# Tuning a nanobody against a Xanthomonadales DUF4288 protein

The nanobody covers a patch of β-strands on a DUF4288 domain-containing protein from Xanthomonadales, along with neighbouring loop residues and part of a helix. Aromatic and aliphatic side chains lie beside acidic ones on this surface.

Target sequence: MNNFIFHTYMVGRYYPEREDVWEENIRIYKAVSLEAARSRAMVDATADEIVYQTADGYELSWKVYSISLIKELIDDALDGVEVFSRSLLNNEAKSLQRKIEP

Starting nanobody: QVQLVESGGGSVQPGGSLRLSCVVSGYSISDLAIGWFRQVPGKGLEWVSGIAPRIDVIYYADSVKGRFTISQDNAKNTVYLQMNSLKPEDTAMYYCAARFGFRPRIELMEYWGKGTQVTVSS

The two are predicted to dock like this:
């Protein structure tokens, strides 16, 4: 069996409408095939969907937006192995870093 | 690691008020989803309220809406649950829990406090 690394985006949509909110996660699946791993990833992501009522009178609905394979790892030795990388433009990187406070 | 410590539980009469505190250490609450959960003996955990500070969203279960208020103090890295108009049905062990992300869903919570008892009786 191989390890399959999946990237999931969840989107939170409001009713009445307001700006969407987002969450991403990365999960590892040990499976006999890519198809088996993807099926499990879809089941888990769908099970994570939920609807909340917000204090300010909105309904916030969290749904799966996308599920993508990042990579397949043939070996169980994971020490020092890169499982995810992403290119960022300068403004994107600075936006993320500006949220880090002492 | 992320640690959570609840306090503020106790005994009150019906109609009374209590304020629970959840002090978080090891990580900033501004990037966490934090929830309050409660357990009546012999029953499963019930979600009560949640907060996702980064997206400025607060959530309440229908059973506590209008009576309970969740709030935060980022300087003290603390989340509060103000409980007003308490009923005997609110008697439970109350836990705060945290996860990375925005959804304070019980199945996703990564870190749990040890709980604080709330008892509402005459």
């Amino acid at each position: 069996m191989n390890n399959f690394i999946f990237h999931t985006y969840m989107v939170g949509r409001y009713y009445p409408e307001r700006e969407d909110v987002w969450e991403e996660n990365i999960r590892i699946y040990k499976a006999v095939s890519l198809e088996a791993a993807r099926s499990r990833a879809m089941v888990d992501a769908t099970a994570d969907e939920i609807v909340y009522q917000t204090a300010d009178g909105y309904e916030l609905s969290w749904k799966v937006y996308s599920i993508s394979l990042i990579k397949e790892l043939i070996d169980d030795a994971l020490d020092g192995v890169e499982v995810f990388s992403r290119s960022l433009l300068n403004n994107e990187a600075k936006s993320l870093q500006r949220k880090i406070e002492p | 690691q992320v640690q959570l410590v609840e306090s503020g539980g106790g005994s009150v009469q019906p109609g009374g008020s209590l304020r629970l505190s959840c002090v978080v250490s090891g990580y900033s609450i501004s990037d966490l989803a934090i929830g309050w959960f409660r357990q009546v003996p012999g029953k499963g955990l019930e979600w009560v309220s949640g907060i996702a500070p980064r997206i400025d969203v607060i959530y309440y279960a229908d059973s506590v809406k209008g009576r309970f208020t969740i709030s935060q103090d980022n300087a003290k890295n603390t989340v509060y649950l103000q409980m007003n108009s308490l009923k005997p049905e609110d008697t439970a062990m109350y836990y705060c829990a945290a996860r990375f992300g925005f959804r304070p869903r019980i199945e996703l919570m990564e870190y749990w406090g040890k709980g604080t008892q709330v008892t509402v009786s005459s």

All structures and effects described here come from computation, not from experiment. Numbering is sequential along each chain and follows no antibody scheme. Each candidate carries substitutions in the nanobody and is compared with the parent, the best design so far, which changes only where stated.

## CDR2 and the target's strands

The first candidate changes tyrosine 59 to glutamate, removing a ring that rests on target Tyr52 and Leu60. Predicted binding is weaker, and the complex cannot be modelled reliably. A carboxylate probably suits these hydrophobic neighbours poorly.

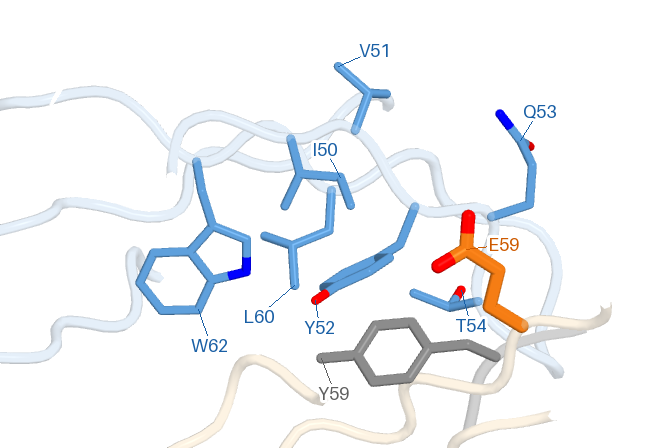
Tyrosine 59 (gray) to glutamate (orange), with target residues in blue, including Tyr52, Thr54 and Leu60. Throughout, dashed lines are the polar contacts of just the one model drawn; the text follows the consensus of the predictions, so the two can differ.

Aspartate 56 to glycine alters a residue with no consistent target contact. Predicted binding is essentially unchanged. Glycine makes no lasting contact either, so this side chain seems to matter little.

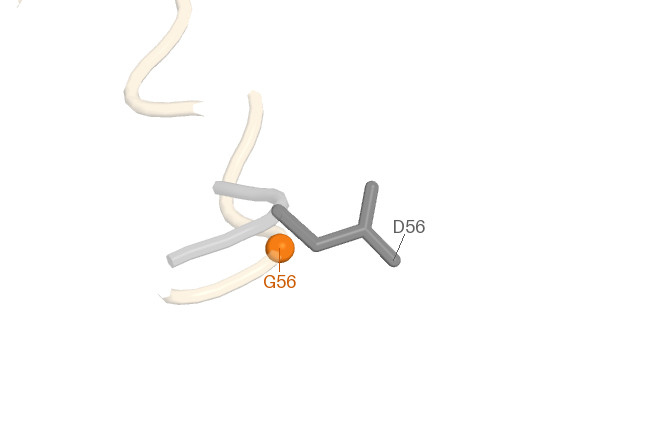
Aspartate 56 to glycine, with no target residue near enough to draw.

Isoleucine 55 to valine shortens a side chain lying against target Val21. Predicted affinity falls, and the pose becomes uncertain. Isoleucine's extra carbon may be needed to reach the surface.

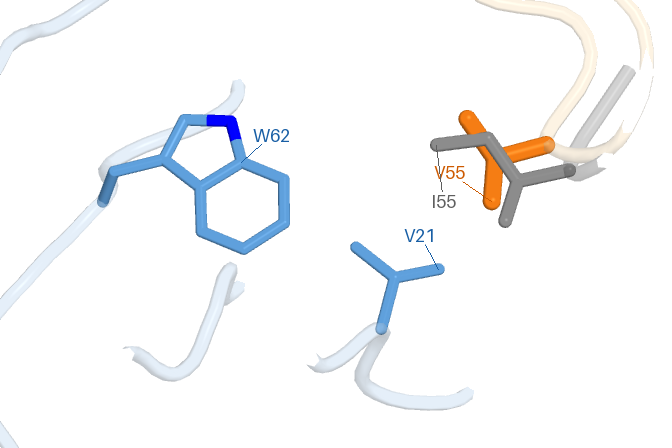
Isoleucine 55 to valine, beside target Val21 and Trp62.

## CDR3 at target Glu23, with the neighbouring loops

Phenylalanine 102 to aspartate replaces a CDR3 residue that contacts target Trp22 and Trp62 and hydrogen-bonds through its backbone to target Glu23. Predicted binding is stronger, and this becomes the parent. Asp102 keeps only the backbone bond, while binder Val57 gains contact with target Tyr52 and binder Pro104 with target Ile50. Losing aromatic packing does not explain a gain, so perhaps the loops settle better overall.

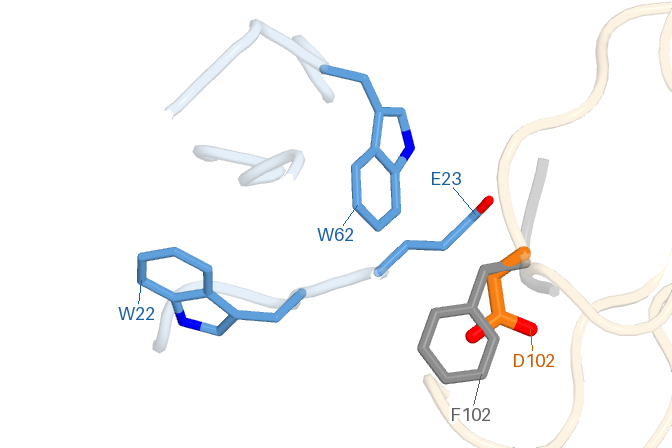
Phenylalanine 102 to aspartate, with target Trp22, Glu23 and Trp62.

Next, tyrosine 59 to glycine comes with arginine 103 to isoleucine. The tyrosine lies on target Tyr52, while the arginine covers target Met10, Glu23 and Trp62 and forms salt bridges with Glu23 and Asp48. Predicted affinity rises, and both substitutions are carried forward.

Ile103 loses the salt bridges but keeps the packing and a backbone bond to target Glu23. Gly59 only grazes the target, yet binder Tyr60 gains a backbone-to-backbone hydrogen bond with target Gln53, and binder Ile55 reaches target Trp62. Glycine may let the strands draw closer while isoleucine suits the hydrophobic patch, though their contributions cannot be separated here.

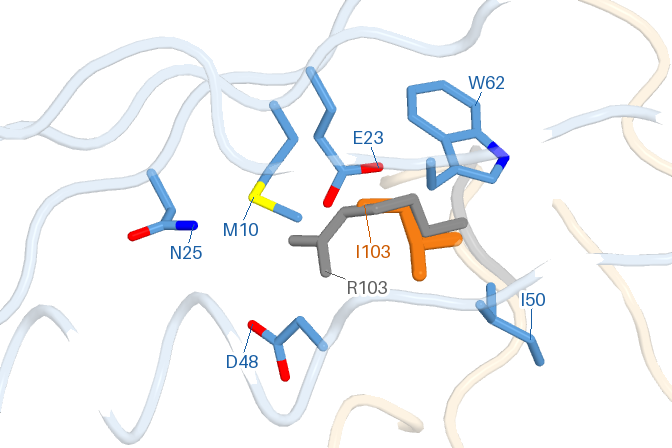
Arginine 103 to isoleucine, with target Met10, Glu23, Asp48 and Trp62.

Isoleucine 58 to asparagine is paired with proline 104 to tryptophan. The isoleucine touches target Ala55 and pairs with its backbone, and the proline sits against target Ile50 and Tyr52. Predicted binding is much weaker, with no dependable pose. Lost hydrophobic contact or an oversized ring could be responsible.

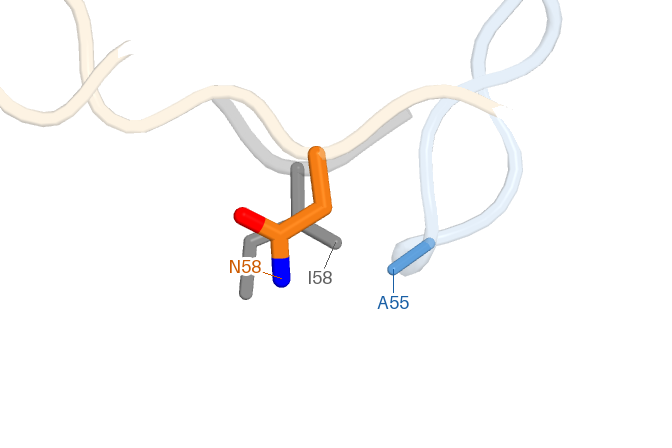
Isoleucine 58 to asparagine, beside target Ala55.

Another candidate combines aspartate 31 to serine, at a CDR1 position without stable contacts, and arginine 99 to isoleucine, at a CDR3 position salt-bridged to target Glu23. The pair is predicted to destabilize the complex greatly, and the nanobody's placement is uncertain. Losing the salt bridge is the likelier cause.

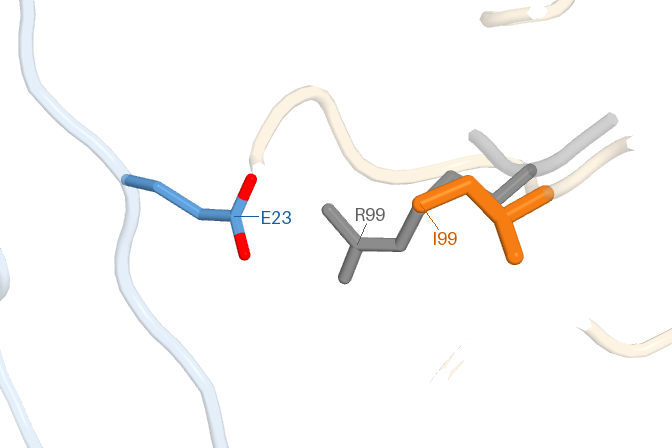
Arginine 99 to isoleucine, beside target Glu23.

Glycine 101 to lysine adds a side chain where CDR3 just brushes target Glu23. Predicted affinity falls sharply, and no convincing arrangement emerges. Despite the nearby acid, lysine may lack room, or the loop may need glycine's flexibility.

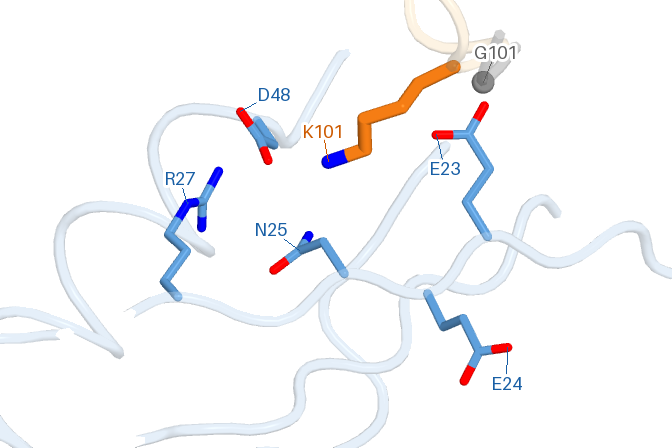
Glycine 101 to lysine, with target Glu23, Asn25, Arg27 and Asp48.

Aspartate 102 to leucine accompanies isoleucine 103 to arginine. Both parent residues bond through their backbones to target Glu23, with the aspartate's charge close to that acid and the isoleucine also covering target Met10 and Trp62. Predicted binding is greatly reduced. Without a trustworthy pose, the contacts cannot say why.

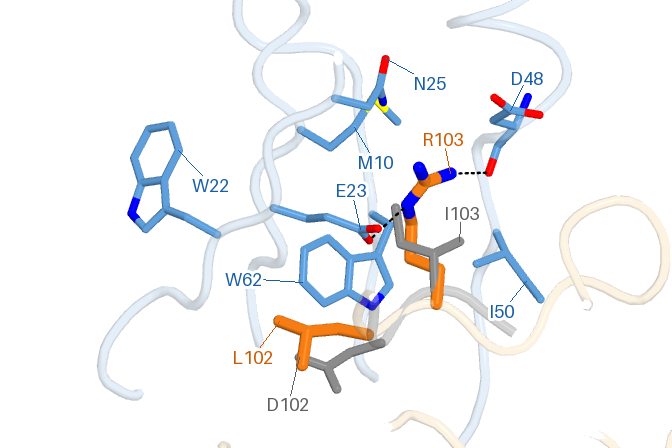
Aspartate 102 to leucine and isoleucine 103 to arginine, with target Met10, Trp22, Glu23 and Trp62.

## Around target Tyr52 and Asp48

Aspartate 31 to glutamate is combined with valine 57 to aspartate. The former position has no regular partner, while the CDR2 valine leans on target Tyr52 and Leu60. Predicted binding is weaker. Glu31 skims target Pro102, and Asp57 hydrogen-bonds to target Tyr52 but leaves Leu60. Binder Ile55 also loses target Trp62, so the new bond apparently fails to repay the lost packing.

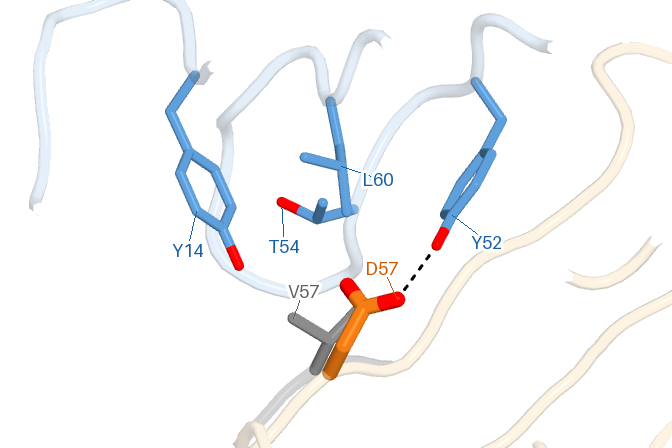
Valine 57 to aspartate, with target Tyr14, Tyr52, Thr54 and Leu60.

Proline 104 to phenylalanine changes only the ring seated on target Ile50 and Tyr52. Predicted affinity falls. Phenylalanine touches Tyr52 but misses Ile50, suggesting that compact proline fits better or holds the loop in a useful shape.

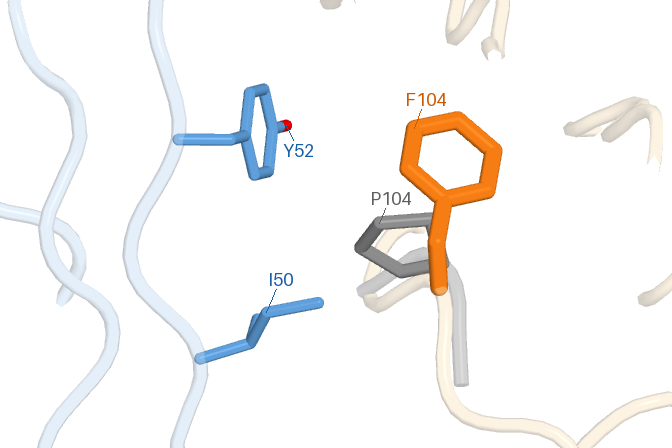
Proline 104 to phenylalanine, beside target Ile50 and Tyr52.

Glycine 59 to asparagine comes with leucine 108 to tryptophan. The glycine lightly meets target Tyr52, Gln53 and Thr54, and the CDR3 leucine rests on target Asp48. This candidate's predicted binding is far weaker. Asn59 contacts target Tyr52, which binder Trp47 and Val57 both lose, and Trp108 lies on target Arg27. Added bulk plausibly shifts the nanobody.

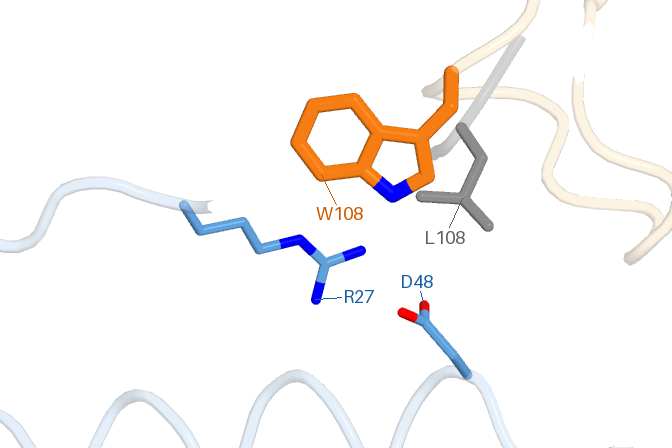
Leucine 108 to tryptophan, with target Arg27 and Asp48.

Starting from the same contacts, the next candidate changes glycine 59 to aspartate and leucine 108 to arginine. Predicted affinity falls steeply. Arg108 forms salt bridges with target Glu23 and Asp48 but approaches the positive Arg27. Binder Trp47, Ile55 and Val57 lose target Tyr52, Trp62 and Leu60 respectively. New charge pairs seem a poor exchange for that packing.

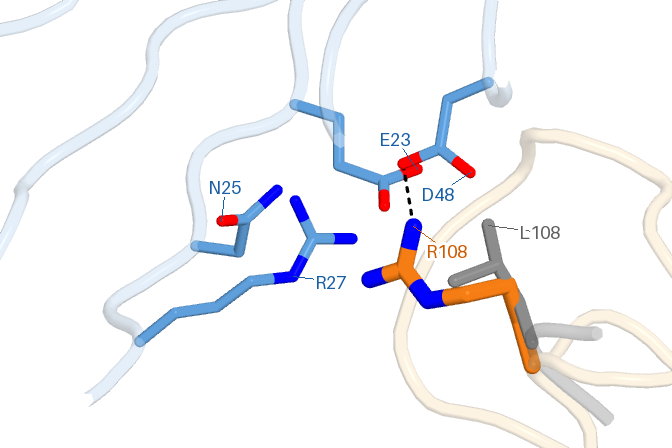
Leucine 108 to arginine, with target Glu23, Asn25, Arg27 and Asp48.

Isoleucine 58 to serine and isoleucine 103 to arginine replace the side chains on target Ala55 and on the target's Met10, Glu23 and Trp62 patch. Together they are predicted to destabilize the complex substantially. Ser58 keeps its backbone bond but loses the packing, while Arg103 regains its salt bridges. Hydrophobic contact may again outweigh charge pairing, though either substitution could dominate.

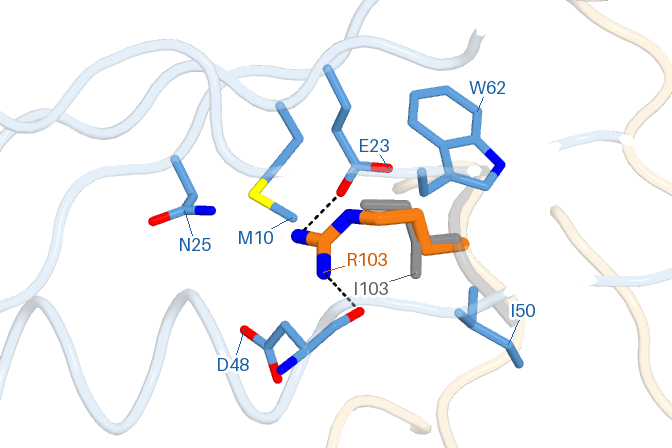
Isoleucine 103 to arginine, with target Met10, Glu23, Asp48 and Trp62.

## CDR3 along the helix

Aspartate 102 to glutamine, beside target Glu23, is paired with arginine 105 to threonine. The arginine bonds to the backbone of target Ala47 and lies across Asp48 and Ile50. Predicted binding is about the same. Gln102 adds a bond to the backbone of target Trp22, and Thr105 touches target Asp48 and bonds to its backbone. Both positions may be tolerant, or the effects may cancel.

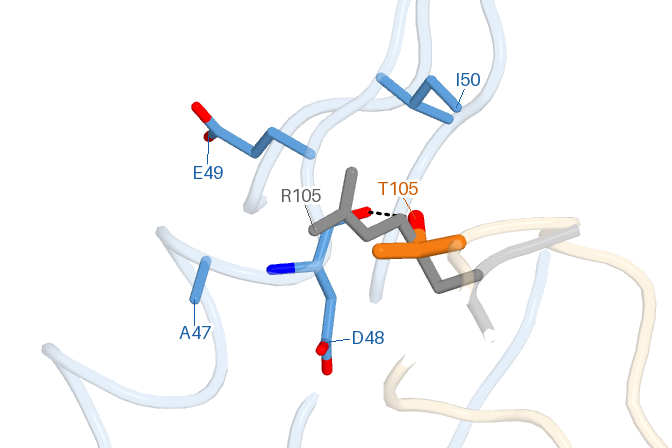
Arginine 105 to threonine, with target Ala47, Asp48, Glu49 and Ile50.

Isoleucine 55 to valine returns alongside glutamate 107 to threonine. The isoleucine now touches target Val21 and Trp62, while the glutamate has no persistent contact. Predicted binding is severely reduced, leaving the pose unresolved. Valine was unfavourable alone in an earlier parent, so it probably contributes.

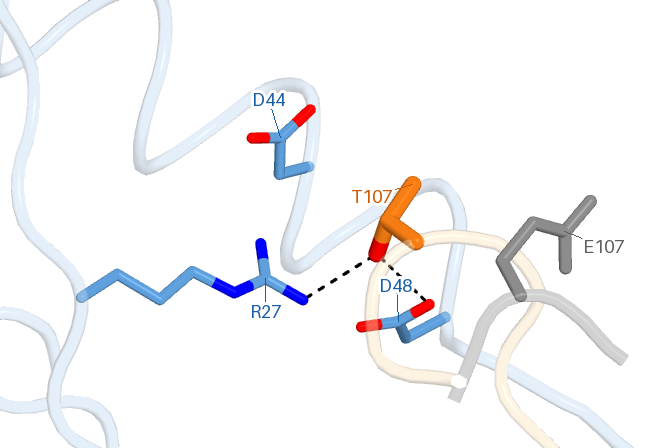
Glutamate 107 to threonine, with target Arg27, Asp44 and Asp48.

Aspartate 31 to asparagine and glutamate 107 to glutamine neutralize two acids, neither in steady contact with the target. Predicted binding is improved, making this the new parent. Asn31 remains unengaged, but Gln107 hydrogen-bonds to target Asp48 and the backbone of Ala47. An amide can donate bonds that a carboxylate cannot, which may explain the gain, although neither substitution is tested alone.

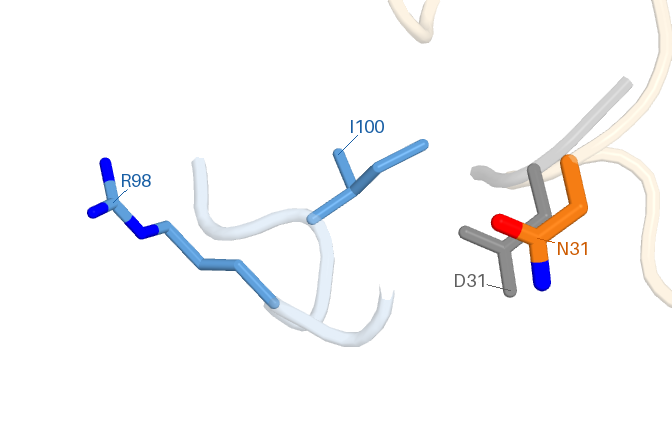
Aspartate 31 to asparagine, with target Arg98 and Ile100.

Arginine 99 to lysine and leucine 108 to glycine alter the salt bridge to target Glu23 and the packing against target Asp48. There is a large fall in predicted affinity. Lys99 preserves the bridge, but Gly108 loses contact, binder Arg105 leaves target Ile50, and binder Gln107 loses its bond to target Ala47. The leucine may brace this stretch, though lysine could share the blame.

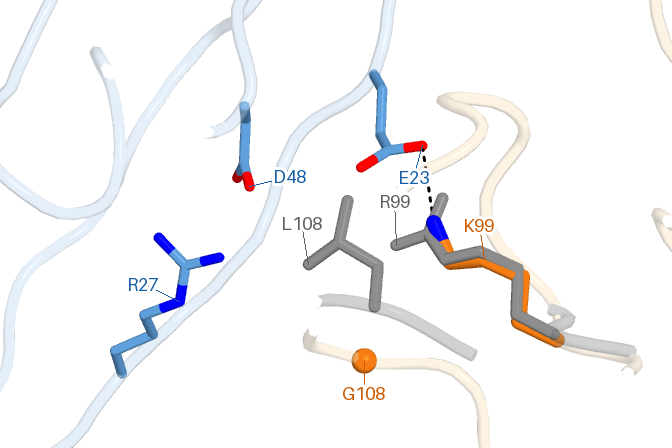
Arginine 99 to lysine and leucine 108 to glycine, with target Glu23, Arg27 and Asp48.

## CDR2 beside target Tyr52

Glycine 59 to leucine puts a hydrophobic side chain where the parent only skims target Tyr52, Gln53 and Thr54. Predicted binding is much weaker. Leu59 contacts target Tyr52 and Thr54, but binder Trp47, Ile55 and Val57 lose target Tyr52, Trp62 and Leu60 respectively. Similar losses accompany asparagine and aspartate, suggesting that a side chain here props the surfaces apart.

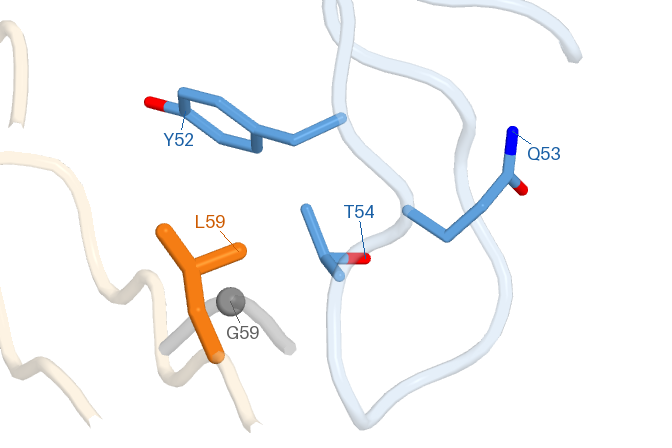
Glycine 59 to leucine, with target Tyr52, Gln53 and Thr54.

## The whole interface

The best design changes aspartate 31 to asparagine, tyrosine 59 to glycine, phenylalanine 102 to aspartate, arginine 103 to isoleucine and glutamate 107 to glutamine. Its predicted binding is far stronger than that of the starting nanobody, and its interface is modelled with confidence.

Final sequence: QVQLVESGGGSVQPGGSLRLSCVVSGYSISNLAIGWFRQVPGKGLEWVSGIAPRIDVIGYADSVKGRFTISQDNAKNTVYLQMNSLKPEDTAMYYCAARFGDIPRIQLMEYWGKGTQVTVSS

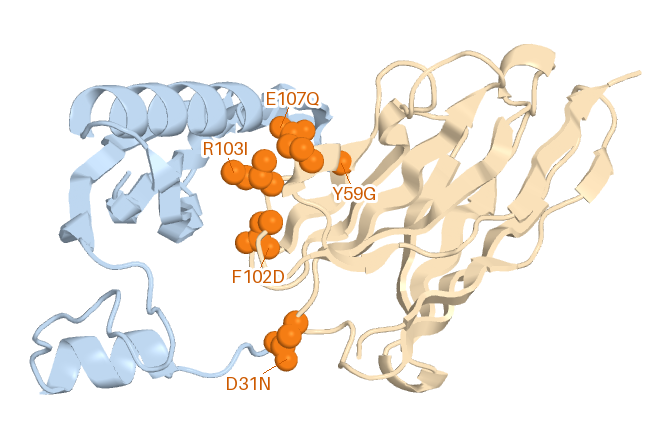
The final complex, with the target pale blue, the nanobody pale orange and side chains that differ from the start as orange spheres.

Along the target's strands, the predictions favor close backbone pairing, with binder Ile58 and Tyr60 bonded to target Ala55 and Gln53 and a glycine between them at 59. They also favor hydrophobic residues at binder Trp47, Ile55, Val57, Ile103 and Pro104, covering the surface around target Tyr52 and Trp62.

At the acidic sites, the preferred arrangement gives target Glu23 a salt bridge from binder Arg99 and backbone bonds from positions 102 and 103. Target Asp48 meets a neutral donor at binder 107 and leucine at 108. Binder positions 56, 102 and 105 appear to allow some variation. The predictions argue against bulk at 59, lysine at 101, aromatic rings at 104, shortening Ile55, and trading hydrophobic packing for extra salt bridges.